# Fitting a minibinder to a helix-turn-helix protein

An arginine projects from a strand of the target, a helix-turn-helix domain-containing protein from Actinomycetes, into a site it shares with tyrosines, threonines and other arginines.

Target sequence: MPGAGRPAFYTVREAARILRVDPATLYRAIREDAFPAVRVRTRYVVPAIALDQLITEAAESGGCVDVARIATERRTAREVARLTGGASW

Starting minibinder, 94 residues: SISDIVLRLIEFYQSKFEKAGNKDLLEKANAYRDELLNYGASEEDMEELFANLVYTVLPEAEEAGKKNPKVAKAAAEAKAYSKKTAAEIKAYNQ

Predicted starting complex, target first:
């Protein structure tokens, strides 16, 4: 492909391909608030920077990143933000 | 067209969720119909709309069906139709 920049958002199918998982697995994680996604009307999209941050964290942590732990931390932070009046989404 | 194929699936969901009396699922299917009618109709966009419908709304219908036999029936019918739609989209793309 020509040198066009990568998109700011991936479809869930594209993100699943990058992560080497079935799209159904990724959609389930998104529905459970265990994976970063933005809802646009009826569809979910994955911010490229969110995927980059997951990859960066894996590289810096010495190899192992627990996606379930990260998702739990995000849910906790979102709950705290909601209780203190911040937008959760 | 792929738009017609996906529209028929959305309308099938609407019909079955309405018959089952589940307003939340019906409203979700309505939103998909509205998006199809109001948003760009590229074939790639239609395939993504299909994937989001099948991987979000259908599992919700299956979960709701655990509590309600009418919804369980609607979800099973919607699942079967969704498999047929997947085959139609594959055939169209050949």
């Amino acid at each position: 492909m020509p040198g066009a920049g990568r998109p700011a958002f991936y479809t869930v199918r594209e993100a699943a391909r990058i992560l080497r998982v079935d799209p159904a697995t990724l959609y389930r994680a998104i529905r459970e608030d265990a994976f970063p996604a933005v809802r646009v009307r009826t569809r979910y999209v994955v911010p490229a920077i969110a995927l980059d941050q997951l990859i960066t964290e894996a590289a810096e942590s010495g190899g192992c990143v627990d996606v379930a732990r990260i998702a739990t931390e995000r849910r906790t932070a979102r709950e705290v933000a909601r209780l203190t009046g911040g937008a959760s989404w | 067209s792929i738009s017609d194929i996906v529209l028929r699936l959305i309308e099938f969901y609407q019909s079955k969720f309405e018959k089952a009396g589940n307003k939340d699922l019906l409203e979700k299917a309505n939103a998909y119909r509205d998006e199809l009618l109001n948003y760009g109709a590229s074939e790639e966009d239609m395939e993504e709309l299909f994937a989001n419908l099948v991987y979000t709304v259908l599992p919700e219908a299956e979960e709701a069906g655990k509590k309600n036999p009418k919804v369980a029936k609607a979800a099973a019918e919607a699942k079967a139709y969704s498999k047929k739609t997947a085959a139609e989209i594959k055939a169209y793309n050949q």

All structures and binding effects here are computed, and none has been measured. Mutations always refer to the binder, and each variant is compared with the best so far, the working design.

## 1. P59R

P59, in binder helix 3, rests against target R31. Keep or toss P59R? Toss; predicted binding worsens. No reliable pose emerges, perhaps because the two arginines repel.

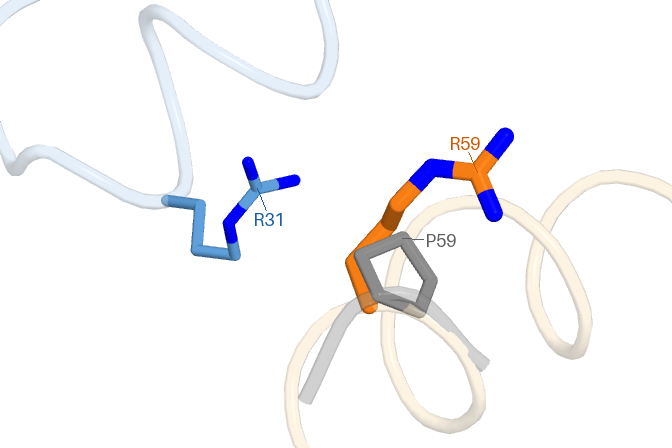
P59R beside target R31, with the old side chain gray, the new one orange and target residues blue. Each close-up shows one of several predicted models, with close polar atoms joined by dashes; the description keeps to bonds found in a majority of the models.

## 2. N38D, A51W, T56E

N38 grazes target R41, A51 touches R13, and T56 meets Y27 and Y44. Is this variant predicted to bind worse? No, about the same, so the working design stands. D38 and E56 form salt bridges with target R41 and R39, and W51 meets Y27. Losses elsewhere, including binder E35's bridge to R43, may cancel these gains.

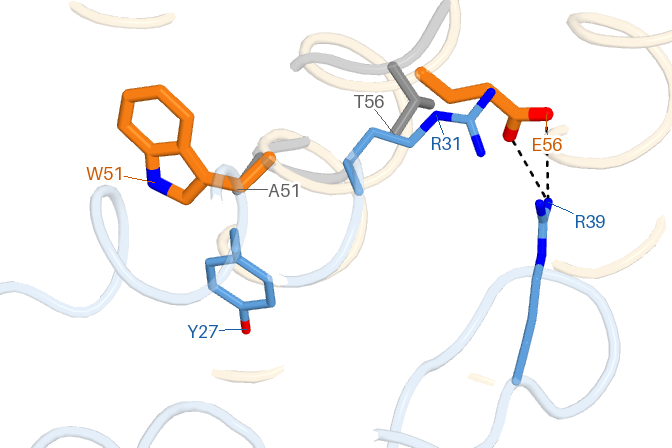
T56E and A51W near target Y27, R31 and R39, with the old binder overlaid on the new pose.

## 3. A41L

A41, in a binder loop, has no steady target contact. Does A41L reduce predicted affinity? No, it raises it, and the mutation is carried forward. Leucine only brushes target R43, while binder T56 gains contact with R31. These small changes do not clearly explain the gain.

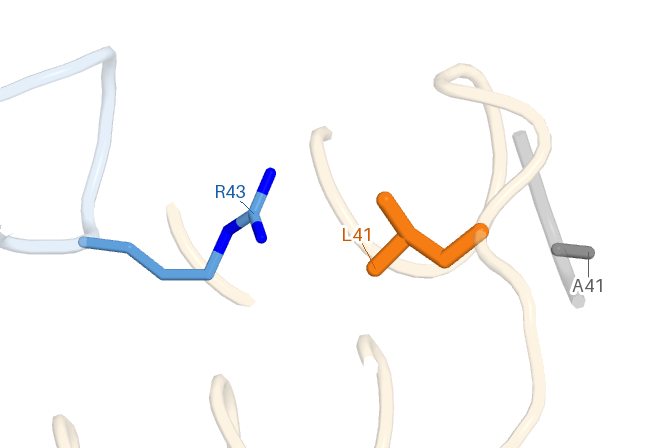
A41L beside target R43.

## 4. L49P, A51V, Y55F

L49 touches target R43, A51 now touches Y27, and Y55 contacts A24, Y27 and R31. Keep or toss these mutations? Toss; modelled binding worsens greatly, leaving no dependable pose. Proline probably disrupts helix 3, though its effect is not isolated.

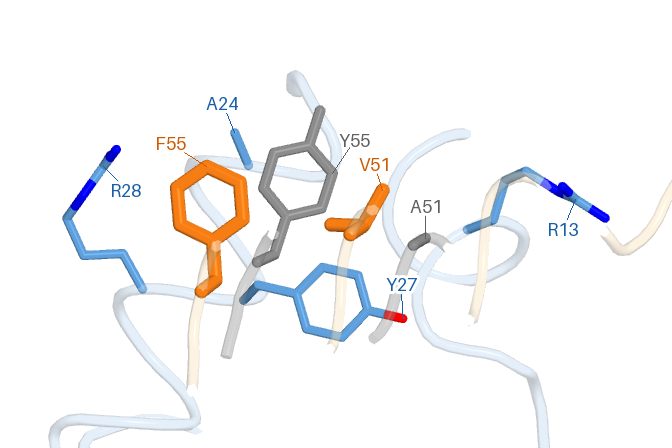
Y55F and A51V among target R13, A24, Y27 and R28.

## 5. A51D

A51 lies against target Y27. Is the A51D variant expected to bind worse? No, better, and it becomes the working design. Aspartate keeps that contact and adds a salt bridge to target R13, which likely outweighs binder E48's lost contact with that arginine.

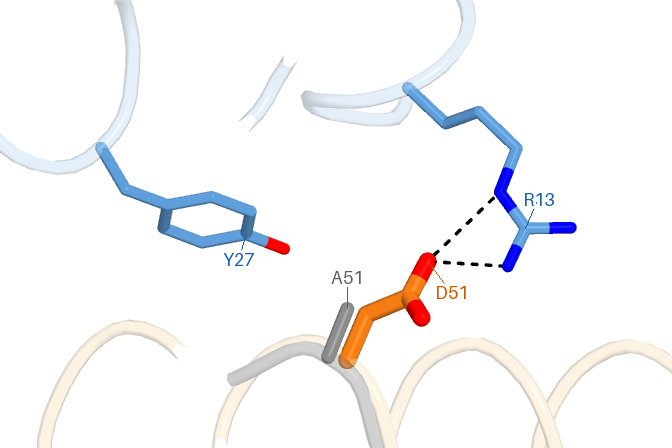
A51D with target R13 and Y27.

## 6. T56D

T56 nestles among target Y27, R31 and Y44. Does T56D reduce computed affinity? Yes, sharply. Aspartate pairs with R31 but leaves both tyrosines, and binder N52 loses its hydrogen bond to the Y44 backbone. The salt bridge apparently cannot repay those losses.

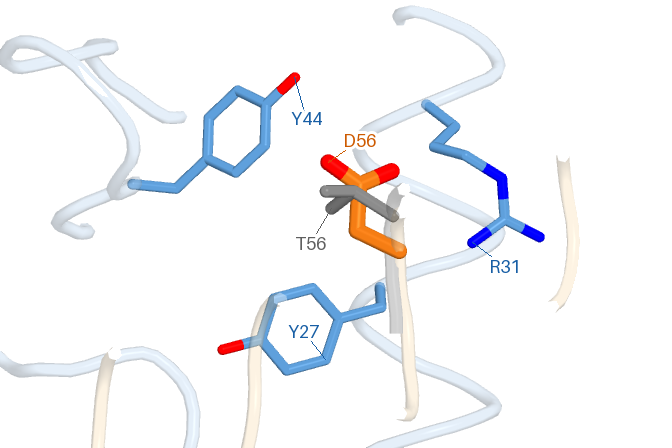
T56D among target Y27, R31 and Y44.

## 7. D51S

D51 pairs with target R13 and touches Y27. Is D51S one to keep? No; predicted binding falls steeply, and the pose is uncertain. Losing the charge probably matters, but cannot explain everything, since alanine here still supports a pose.

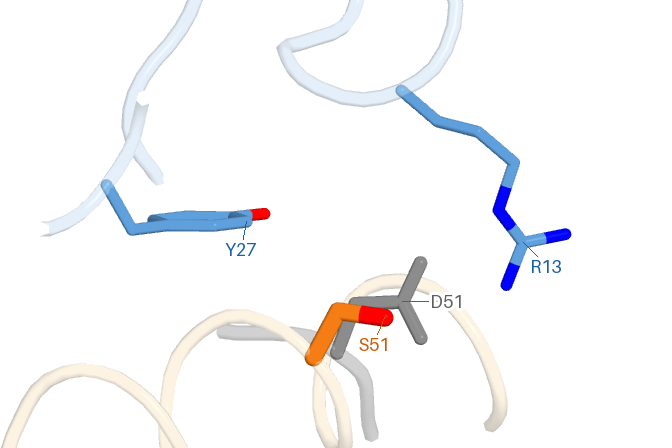
D51S overlaid on the earlier pose, near target R13 and Y27.

## 8. E48L, L49R, N52L

E48 touches target T11 and R43, L49 touches R43, and N52 hydrogen-bonds to Y27 and the Y44 backbone. Is this variant a worse binder in the prediction? Yes, far worse, with no trustworthy pose. Removing hydrogen-bonding groups and placing a positive charge beside target R43 could both contribute.

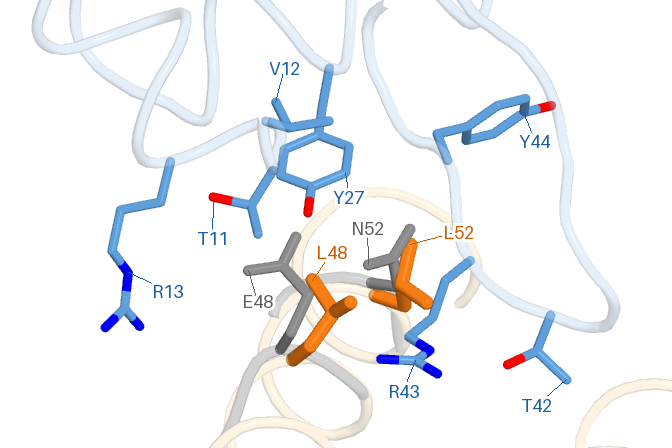
E48L and N52L overlaid on the earlier pose, near target T11, Y27, R43 and Y44.

## 9. A31H, Y55L, T56W

A31 skims target T42, Y55 covers A24 and Y27, and T56 meets Y27, R31 and Y44. Do these mutations lower expected affinity? Yes, greatly. The pose is unresolved, so lost aromatic packing and crowding by larger side chains remain only possible causes.

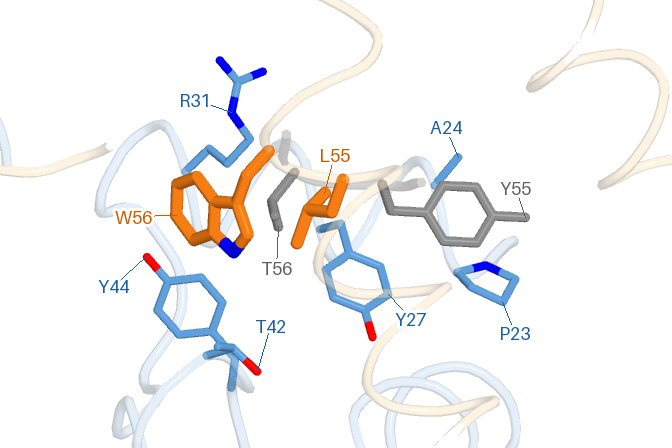
T56W and Y55L overlaid on the earlier pose, near target A24, Y27, R31 and Y44.

## 10. P59D

P59 leans on target R31. Keep or toss P59D? Toss; computed binding weakens. Aspartate forms salt bridges with target R28 and R31, so the contacts do not explain the loss. Since both charges fare worse here, proline's shape may be what matters.

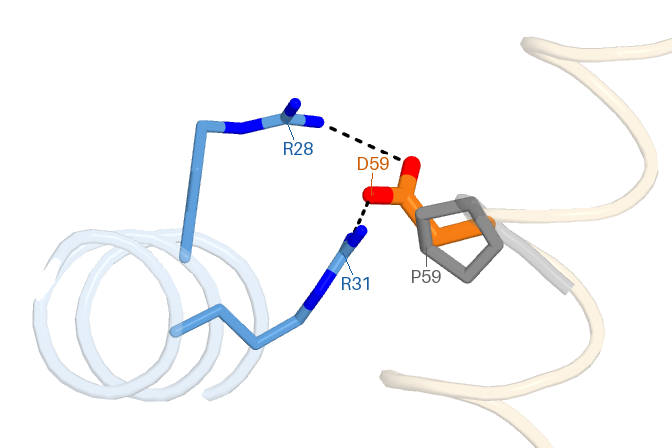
P59D with target R28 and R31.

## 11. D45S, E48D, K90A

D45 forms a salt bridge with target R43, E48 touches T11 and R43, and K90, in helix 4, has no lasting contact. Is this variant predicted to bind worse? No, better, and all three mutations are carried forward. S45 only grazes target R43, but the shorter acid at binder position 48 takes over the bridge. That may help, though no mutation can be credited alone.

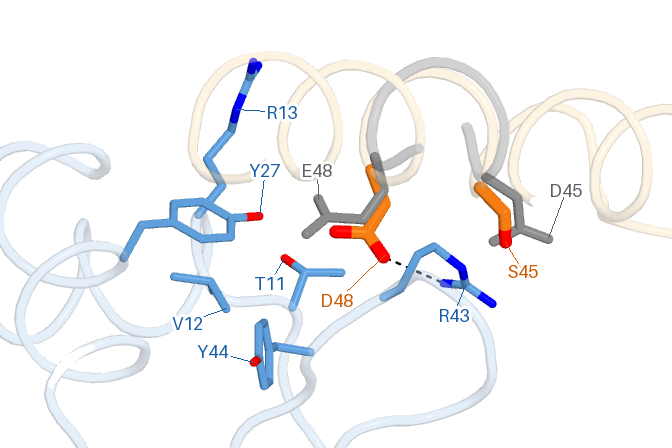
E48D and D45S near target T11, R13 and R43.

## 12. T56V

T56 contacts target Y27, R31 and Y44. Does T56V reduce modelled affinity? Yes, it does. Valine keeps both tyrosines but loses R31, and binder Y55 loses contact with target P23. Valine and threonine are similar in size, which suggests that the hydroxyl is useful.

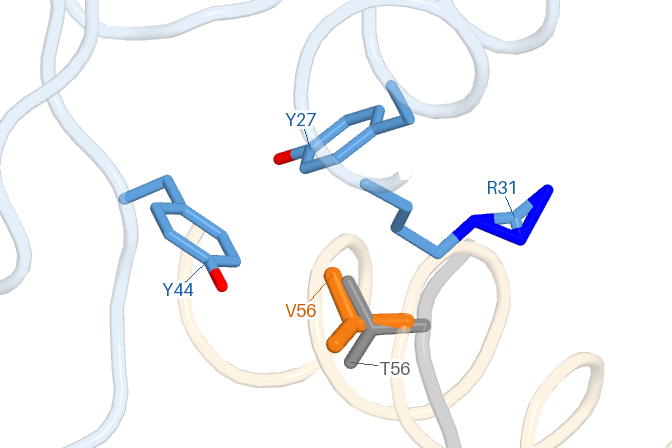
T56V among target Y27, R31 and Y44.

## 13. E35M

E35, in helix 2, hydrogen-bonds to the side chain and backbone of target T42 and pairs with R43. Should E35M stay or go? Go; predicted binding is far weaker, without a credible pose. The likely cause is that methionine cannot replace the carboxylate's polar bonds.

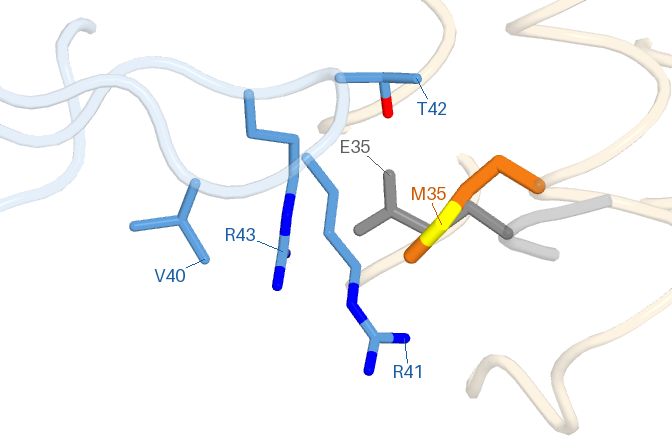
E35M beside target V40, R41, T42 and R43.

## 14. T56W

T56 sits against target Y27, R31 and Y44. Is the variant with T56W alone expected to bind worse? Yes, much worse. Tryptophan reaches target I30 but gives up Y27, suggesting that its ring is too large to sit where threonine does.

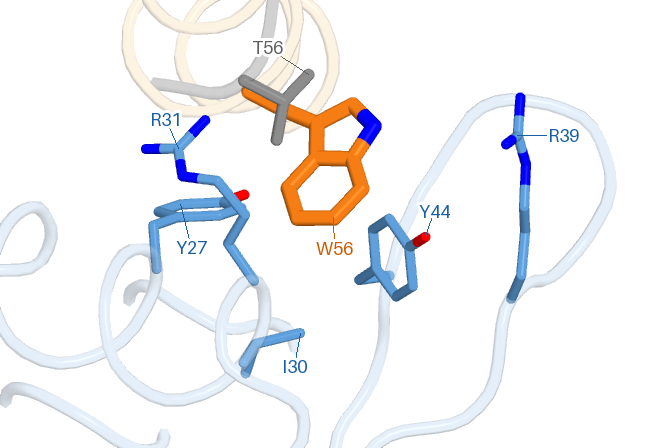
T56W among target Y27, I30, R31 and Y44.

## 15. Y39N, N52E, Y55W

Y39, in a loop, hydrogen-bonds to target R41, N52 bonds to Y27 and Y44, and Y55 covers P23, A24 and Y27. Do these mutations reduce predicted affinity? Yes, severely. E52 keeps its hydrogen bonds, but N39 scarcely reaches target R41, W55 leaves P23, and binder E35 loses its bond to the T42 backbone. The damage may be shared among them.

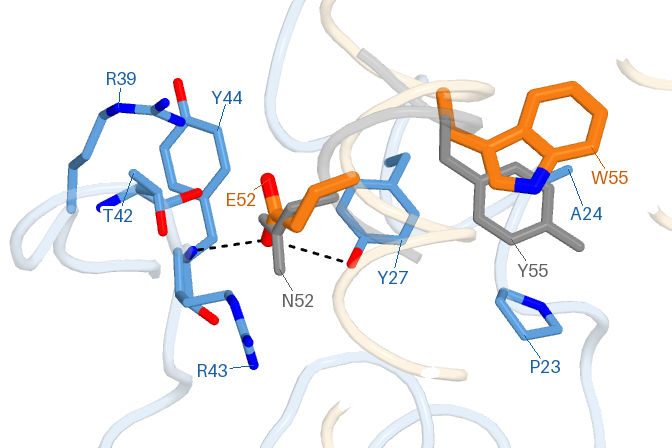
N52E and Y55W near target P23, A24, Y27, R43 and Y44.

## 16. Y32V, L49W, T56Y

Y32, in helix 2, bonds to the target's T42 backbone, L49 touches R43, and T56 meets Y27, R31 and Y44. Keep or toss the set? Toss; modelled binding drops greatly. Y56 gains a hydrogen bond to target Y44, but V32 loses the backbone bond, binder E35 its bridge to R43, and binder N52 its hold on Y27. The larger rings plausibly displace their neighbours.

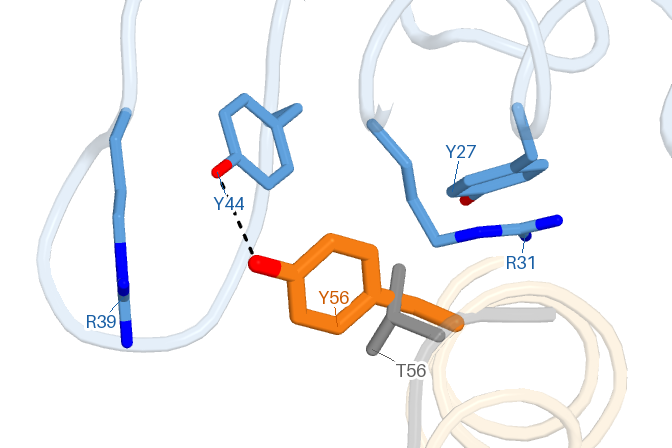
T56Y among target Y27, R31, R39 and Y44.

## 17. Y32F, D51E, Y55V

Y32 bonds to target T42, D51 pairs with R13, and Y55 lies over P23, A24 and Y27. Is computed binding worse for this variant? Yes, far worse, and no convincing pose remains. The missing hydroxyl, longer acid and lost ring are all possible causes.

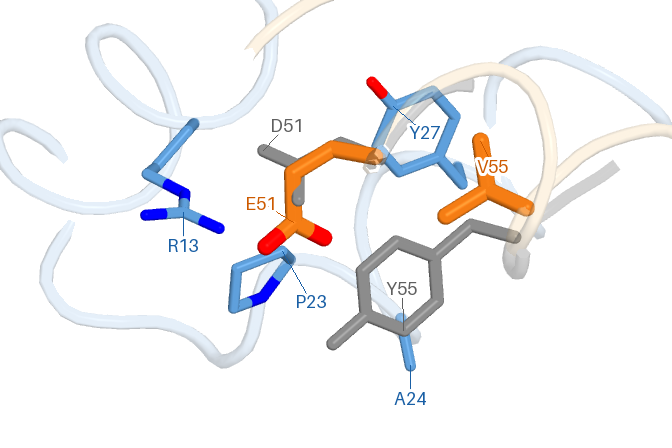
Y55V and D51E overlaid on the earlier pose, near target R13, P23, A24 and Y27.

## 18. A31G, E35R, E47Q

A31 brushes target T42, E35 bonds to T42 and R43, and E47 pairs with R13. Do these mutations lower expected affinity? Yes, by a wide margin. R35 loses the T42 bonds and brings positive charge near target R43, while Q47 touches R13 without a salt bridge. E35M's result makes position 35 a likely contributor, though glycine may also loosen the helix.

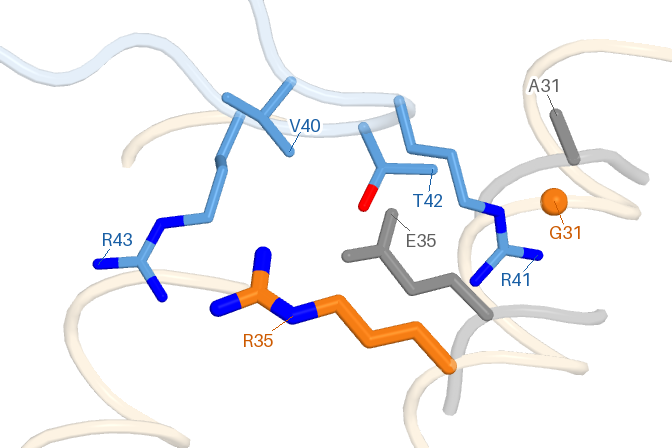
E35R and A31G beside target R41, T42 and R43.

## 19. S45D

S45 makes only glancing contact with target R43. Is the S45D variant predicted to bind worse? No, better, and it is kept. The restored aspartate joins binder D48 in pairing with R43, which apparently suits several acidic partners. The gain in variant 11 therefore probably does not come from D45S.

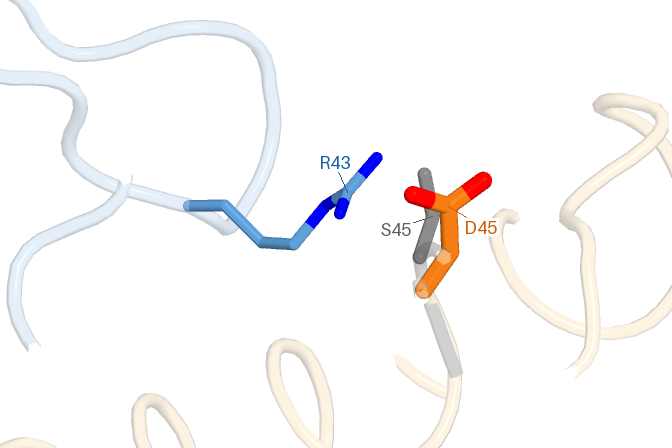
S45D beside target R43.

## What this target wants

Variant 19 is the best overall, with far better predicted binding than the start. It carries A41L, E48D, A51D and K90A.

Final sequence: SISDIVLRLIEFYQSKFEKAGNKDLLEKANAYRDELLNYGLSEEDMEDLFDNLVYTVLPEAEEAGKKNPKVAKAAAEAKAYSKKTAAEIAAYNQ

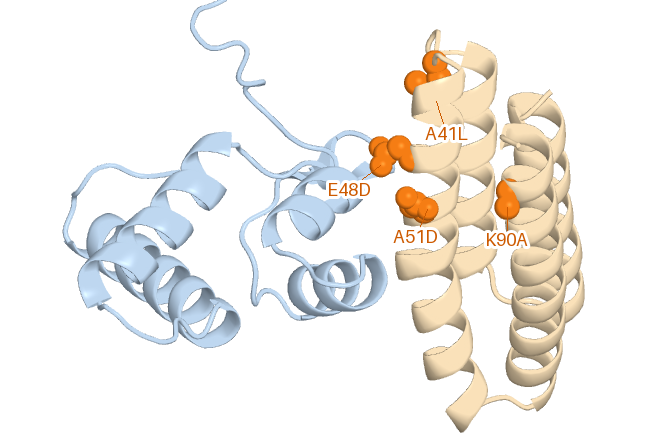
The final complex, with the target pale blue, the binder pale orange and side chains that differ from the start as orange spheres.

The predictions favor well-placed acids facing the target's arginines: binder E35, D45 and D48 around R43, and E47 and D51 beside R13. They also favor keeping the hydrogen bonds from binder Y32 and E35 to target T42, and from binder N52 to target Y27 and Y44.

For packing, they favor a small, hydroxyl-bearing threonine at binder position 56, proline at 59 and leucine at loop position 41. Binder L49 and Y55 also look worth keeping, although they, like Y32, E47 and N52, are changed only in combinations.

The predictions argue against removing the acids at 35 or 51, placing positive charges near target arginines, or putting bulky rings at 56. Charge matching also has limits: aspartate at 56 or 59 gains salt bridges yet weakens predicted binding.